# Side-chain replacements in a minibinder against a SnoaL-like protein

The target was a SnoaL-like domain-containing protein from Betaproteobacteria, possibly one domain of a longer chain. Its site was a largely nonpolar surface formed by helices, strands and loops.

Target sequence: MTLDQLICFYNDFAPDSVARFPEFYSADAYFKDPFNEVRGITAIQRIFTHMFGQVAEPRFVVTEKVVDQHGAMLVWEFYFRVRLWGKGKAQVMRGVSHLRFDAEGKVNYHRDYWDTGEELYMKLPGLGTLMRGLRRVLAA

Starting binder, 71 residues: SSLSQLAAFILLQAANSPNDSEDMIRFLRVAGDLVLALAREHGDTEDGKAYDRLGRMLLDAAERKDRRRRQ

Co-folded model of the target and the binder:
Amino acid sequence: MTLDQLICFYNDFAPDSVARFPEFYSADAYFKDPFNEVRGITAIQRIFTHMFGQVAEPRFVVTEKVVDQHGAMLVWEFYFRVRLWGKGKAQVMRGVSHLRFDAEGKVNYHRDYWDTGEELYMKLPGLGTLMRGLRRVLAA
Amino acid sequence: SSLSQLAAFILLQAANSPNDSEDMIRFLRVAGDLVLALAREHGDTEDGKAYDRLGRMLLDAAERKDRRRRQ
Repeated sequence: MTLDQLICFYNDFAPDSVARFPEFYSADAYFKDPFNEVRGITAIQRIFTHMFGQVAEPRFVVTEKVVDQHGAMLVWEFYFRVRLWGKGKAQVMRGVSHLRFDAEGKVNYHRDYWDTGEELYMKLPGLGTLMRGLRRVLAA
Repeated sequence: SSLSQLAAFILLQAANSPNDSEDMIRFLRVAGDLVLALAREHGDTEDGKAYDRLGRMLLDAAERKDRRRRQ
């Protein structure tokens, strides 16, 4: 497996891609994002199965990469619609994936970062107000 | 007042996460109550219906997590 093949997998990311995770990820792969921290391909597949149930027309686009001897950083945009509104309005979420690979070239470490200030707090005025209020109470 | 559709997606990721901590349960309860208040404010509109579904999903998730934590 090459990094270019993995990027193609991400750029073609769709609900039926979930079954293909074992082609690119080790059985014991670590995955972390803002709300999840899990280990193992089955747990990773559940995360994405749930996510695909919530969105329509998902499209993952890798726009930049930085690669060295330790792994890769992939800059991406995720386009989707939210099923809760039926078809919904087109949305975009931007982030970075930090990847490391095992000796067979499979992903064994995957951490997603996205700009919570820009994507979460700035675009969630009700939640942003709630989070700011909680921060004040807890900052003592 | 309104909640963006991206914000709704983000709340659903939290609700579906394996995190069953007291902090997550409290967050989902507060968020669910706020979203249900938005649903009442918007009434029988597409946004109001979506907020009602979302708010109920967030409260249901908090309850399921609470039960798992107590077992």

All structures and binding effects described here were inferred by computation, and none was observed experimentally.

Binder helix 1 initially lay against target F35, H50, M51, F80 and M93, while helix 3 met target L84 and W85. Each trial was compared with the parent sequence, the best design at that point. Replacements always refer to the binder.

## Helix 1 and its adjoining loops

Trial 1 combined A14→V and N19→W. A14, in helix 1, rested against target F35, which the loop residue N19 only grazed. The pair appeared to impair predicted binding. V14 kept the F35 contact, but W19 found no stable partner, and binder L34 lost target L130. The added bulk seemingly bought little, although neither replacement could be blamed alone.

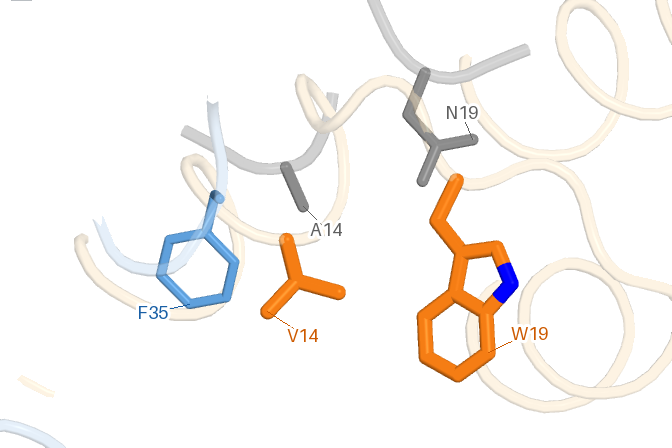
Replacements A14→V and N19→W near target F35, with old side chains gray, new ones orange and target residues blue. Only one of the repeated predictions is pictured each time, with dashes for its possible hydrogen bonds; some don't hold up in repeat predictions, and the text doesn't count them.

Trial 2 introduced L3→N in the N-terminal loop and L12→M in helix 1. L3 had brushed target W85, and L12 had contacted target Q54. Predicted binding worsened. N3 met target L120 and M12 additionally reached L84, but the backbone hydrogen bond from binder L6 to target Q91 disappeared. That loss may have outweighed the gains.

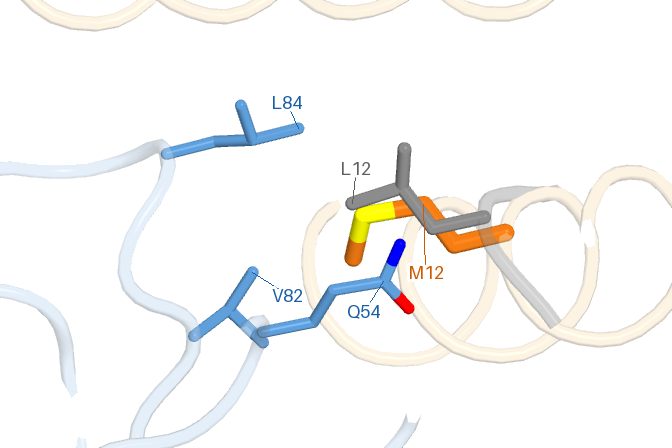
L12→M beside target Q54, V82 and L84.

Trial 3 made L6→Y in helix 1, where leucine lay against target F80 and hydrogen-bonded through its backbone to Q91. Our model estimated that binding was essentially unchanged, and leucine was retained. Y6 preserved both interactions, reached target M93 and E119, and hydrogen-bonded to the D115 backbone. The position evidently had room for a ring, though the cost of burying a hydroxyl may have offset the extra contact.

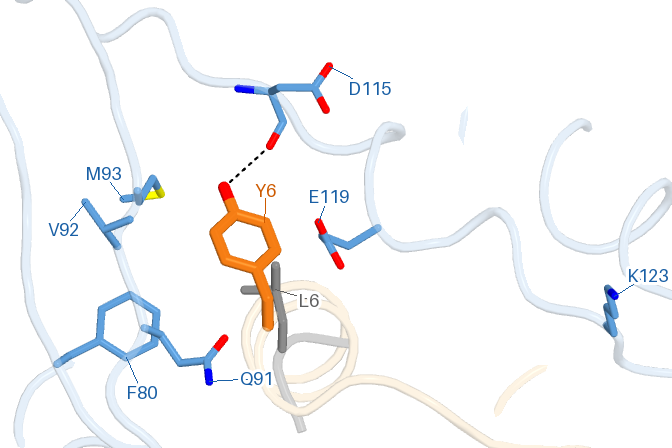
L6→Y among target F80, Q91, M93, D115 and E119.

Trial 4 applied S4→L to a loop serine with no persistent target contact. With this replacement, binding was expected to weaken greatly. L4 only skimmed target W85 and L124, while binder S2 and L3 found new partners and Q5 lost its packing against target K89. A poorly buried leucine may have rearranged the start of helix 1.

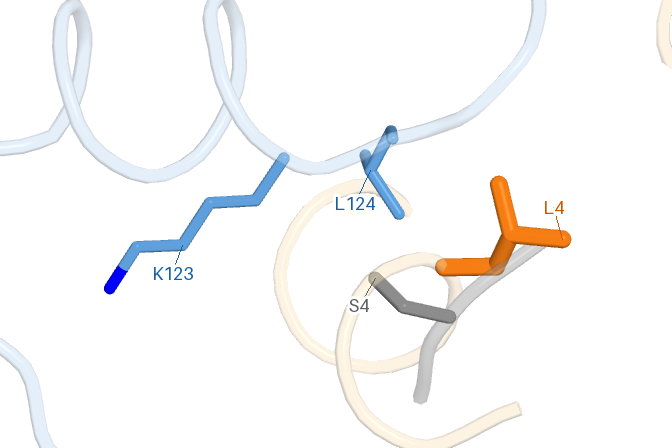
S4→L near target K123 and L124.

Trial 5 made S2→G at another loop serine lacking a regular partner. It appeared to impair binding in the model. G2 faintly contacted target K123 and binder L3 gained L124, while binder L34 lost target L130. Greater flexibility was a possible cause, but the contacts gave no clear explanation.

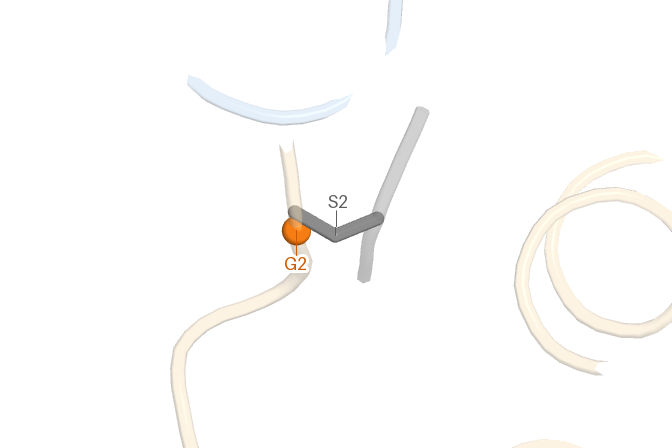
S2→G, with no target residue close enough to be drawn.

Trial 6 tested A14→Q alone, at the alanine facing target F35. Predicted binding worsened, although Q14 still touched F35 and no other contact changed. Together with the valine variant, this suggested that a small side chain suited the approach to that ring.

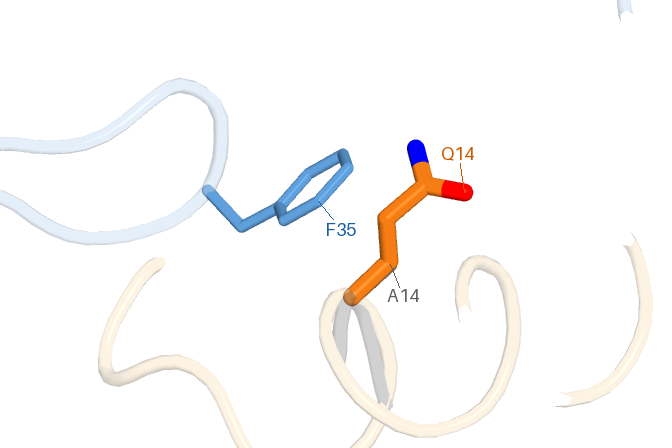
A14→Q beside target F35.

Trial 7 paired S2→D with S17→G. S2 had no lasting partner, whereas S17, just past helix 1, lay against target F35. Our model estimated that the pair diminished binding. D2 and G17 made only marginal contact with target K123 and N36, respectively, and both positions 13 and 17 of the binder lost F35. Reduced coverage of that ring may have mattered, despite gains at target M51, F78 and M93. The starting design remained the parent sequence.

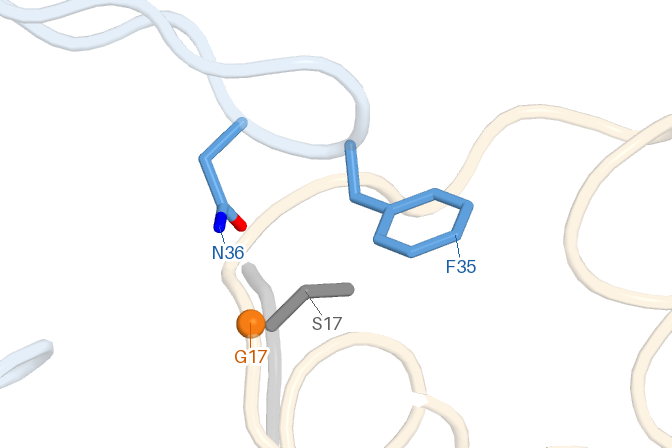
S17→G near target F35 and N36.

## The central pocket and its rim

Trial 8 introduced F9→K in helix 1, where phenylalanine sat among target M51, V55, F80 and M93. Binding was expected to weaken greatly. The model could not place this variant on the target reliably, so its contacts were unknown. Burying a charge among nonpolar side chains is costly, and this probably explained the result.

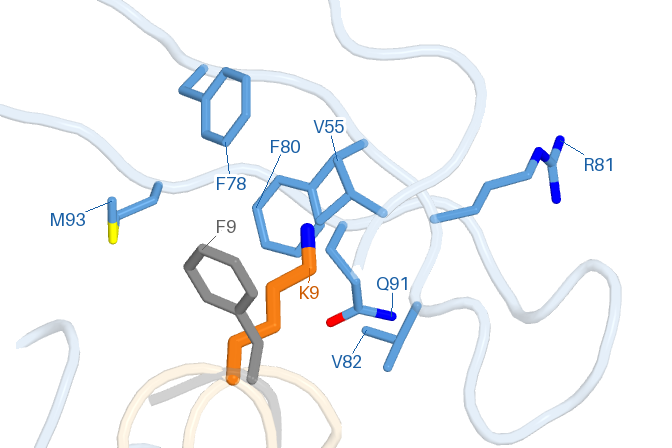
F9→K laid onto the parent's pose, among target V55, F78, F80, V82 and M93.

Trial 9 combined F9→W, in the same pocket, with P18→E, at a loop proline lightly touching target F35, N36 and V38. The pair appeared to improve predicted binding and was carried forward. W9 contacted target F78, F80, M93 and W114. E18 formed a salt bridge with target R46, made a backbone hydrogen bond to N36, and lay against V38 and I47. Elsewhere, binder S4 hydrogen-bonded to target E119. A larger ring in the pocket and a complementary charge at the rim could both have helped, and this trial did not separate them.

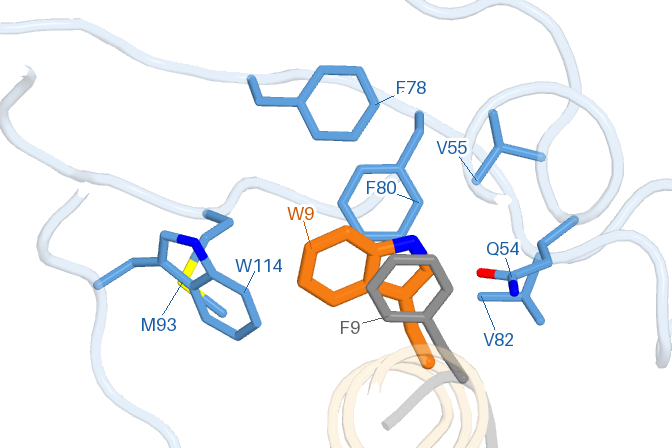
F9→W among target V55, F78, F80, M93 and W114.

Trial 10 made E18→N, replacing the glutamate paired with target R46. Predicted binding worsened, so glutamate stayed. N18 kept the N36 hydrogen bond and V38 contact and added a hydrogen bond to the target E37 backbone, but lost R46 and I47. The shorter, neutral amide apparently could not supply the reach and charge of glutamate.

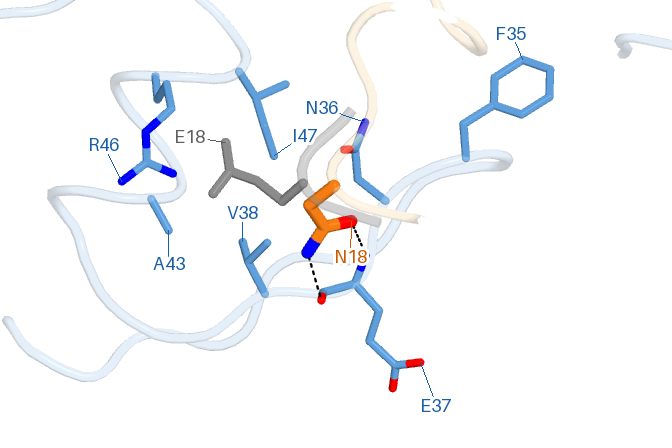
E18→N near target N36, E37, V38, R46 and I47.

Trial 11 introduced Q13→F in helix 1, where glutamine touched target F35 and W114. Our model estimated that it boosted binding, and the variant became the parent sequence. F13 kept both partners and added target D33, I47 and M51. Binder W9, one turn away, lost target F78 but gained V55, V82 and a hydrogen bond to Q54. A phenyl ring probably filled this mostly nonpolar space better than an amide, and may also have helped seat the tryptophan.

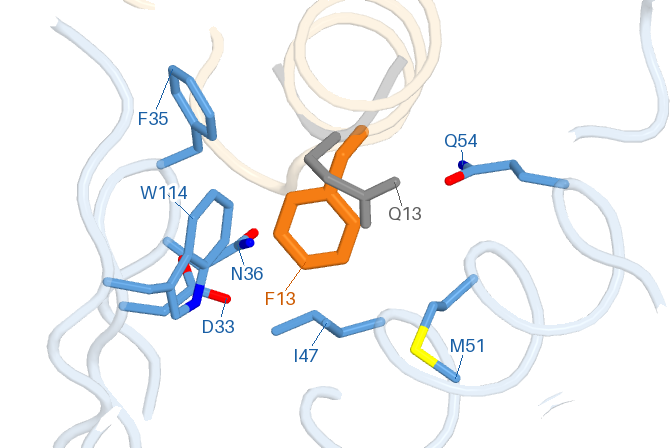
Q13→F among target D33, F35, I47, M51 and W114.

## Contacts flanking the pocket

Trial 12 combined L6→P and A8→S in helix 1. L6 now contacted target F80, M93 and E119 and hydrogen-bonded to Q91, while A8 faced target W85. Binding was expected to weaken greatly. S8 kept W85, but P6 merely touched Q91, without the hydrogen bond. Binder W9 also lost target W114, and I10 lost M93. Proline lacks a backbone amide hydrogen and can distort helices, making it the likelier cause, although it was not tested alone.

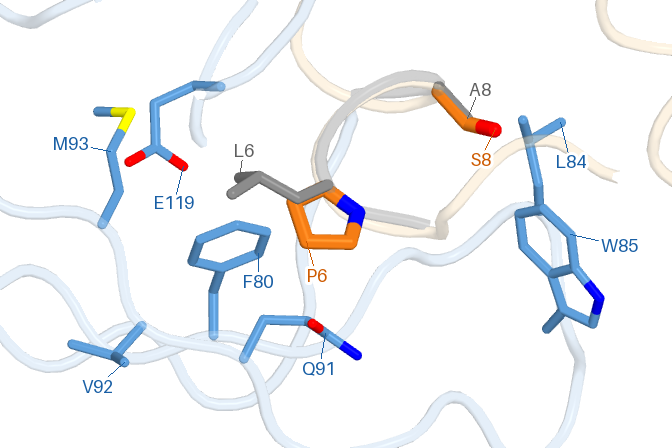
L6→P and A8→S near target F80, W85, Q91 and M93.

Trial 13 made R53→K in helix 3, where arginine lay against target L84 and hydrogen-bonded to its backbone. It appeared to have little effect on predicted binding and was not adopted. K53 kept the packing without the hydrogen bond, suggesting that the long aliphatic stem mattered more than the tip.

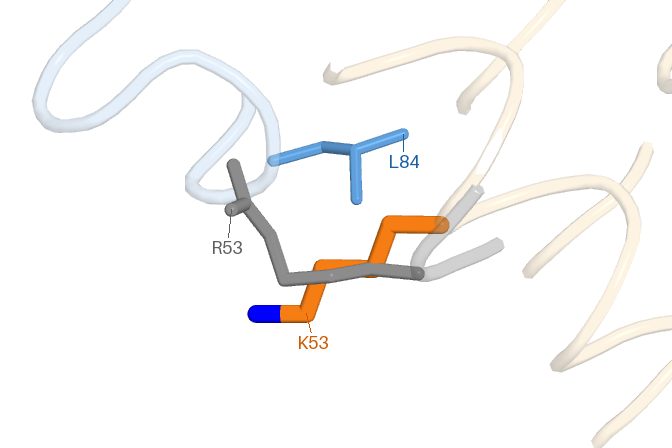
R53→K beside target L84.

Trial 14 paired L6→A with S17→G, shortening the side chains against target F80 and F35, respectively. Predicted binding worsened sharply. A6 lost F80, M93 and the Q91 hydrogen bond, retaining only slight contact with Q91 and E119, while G17 left F35 and grazed N36. Because S17→G had accompanied a smaller decline in trial 7, the missing leucine bulk plausibly contributed, though the parent and companion replacement differed.

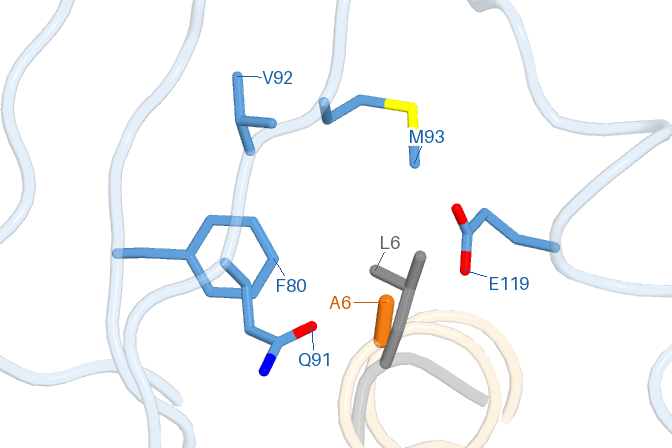
L6→A near target F80, Q91, M93 and E119.

Trial 15 combined E18→I and R53→N, replacing the partners of target R46 and L84. Our model estimated that binding was greatly diminished. I18 kept the N36 hydrogen bond and V38 contact but lost the salt bridge and I47, and N53 scarcely reached L84. Contacts along helix 1 also shifted. Weakening both flanks probably accounted for the decline, in unknown shares.

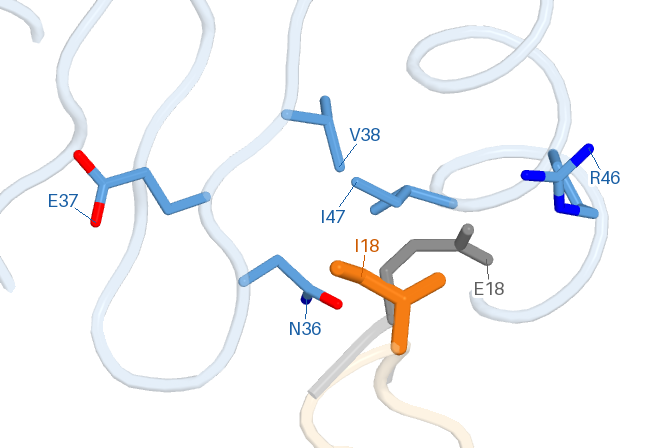
E18→I near target N36, V38, R46 and I47.

Trial 16 introduced L6→P and L11→S in helix 1, replacing leucines against target F80 and L120, respectively. Binding was expected to weaken greatly. P6 again touched only Q91, and S11 nearly lost L120. Binder W9, I10 and F13 lost target W114, M93 and I47, respectively. The resemblance to trial 12 implicated proline, although exchanging a nonpolar contact for serine may have added to the loss.

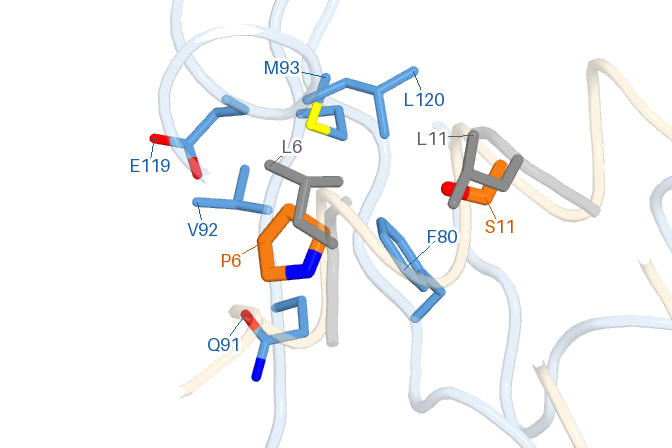
L6→P and L11→S near target F80, Q91, M93 and L120.

## The resulting interface

The best design overall came from trial 11 and carried F9→W, Q13→F and P18→E. It was predicted to bind far better than the starting design, with a confidently modelled interface.

Final binder: SSLSQLAAWILLFAANSENDSEDMIRFLRVAGDLVLALAREHGDTEDGKAYDRLGRMLLDAAERKDRRRRQ

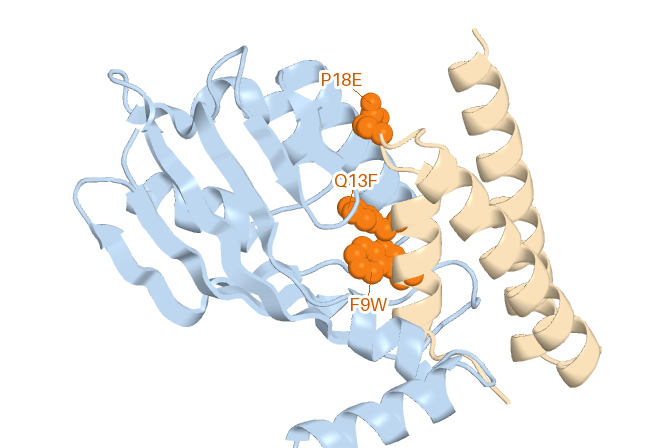
The final complex, with the target pale blue, the binder pale orange and side chains differing from the start as orange spheres.

The predictions favored large aromatic side chains at binder positions 9 and 13, with tryptophan against target V55, F80, M93 and W114, and phenylalanine against F35, I47 and M51. Position 6 suited leucine or tyrosine, covering target F80 while preserving the backbone hydrogen bond to Q91. At the flanks, they favored glutamate at 18 opposite target R46, and arginine or lysine at 53 along L84. Alanine at 14 and, less certainly, serine at 17 suited target F35.

They disfavored lysine at 9, larger side chains at 14, loss of the acid at 18, leucine at 4 and glycine at 2. Proline or alanine at 6 and glycine at 17 also appeared best avoided, although each was tested only alongside another replacement.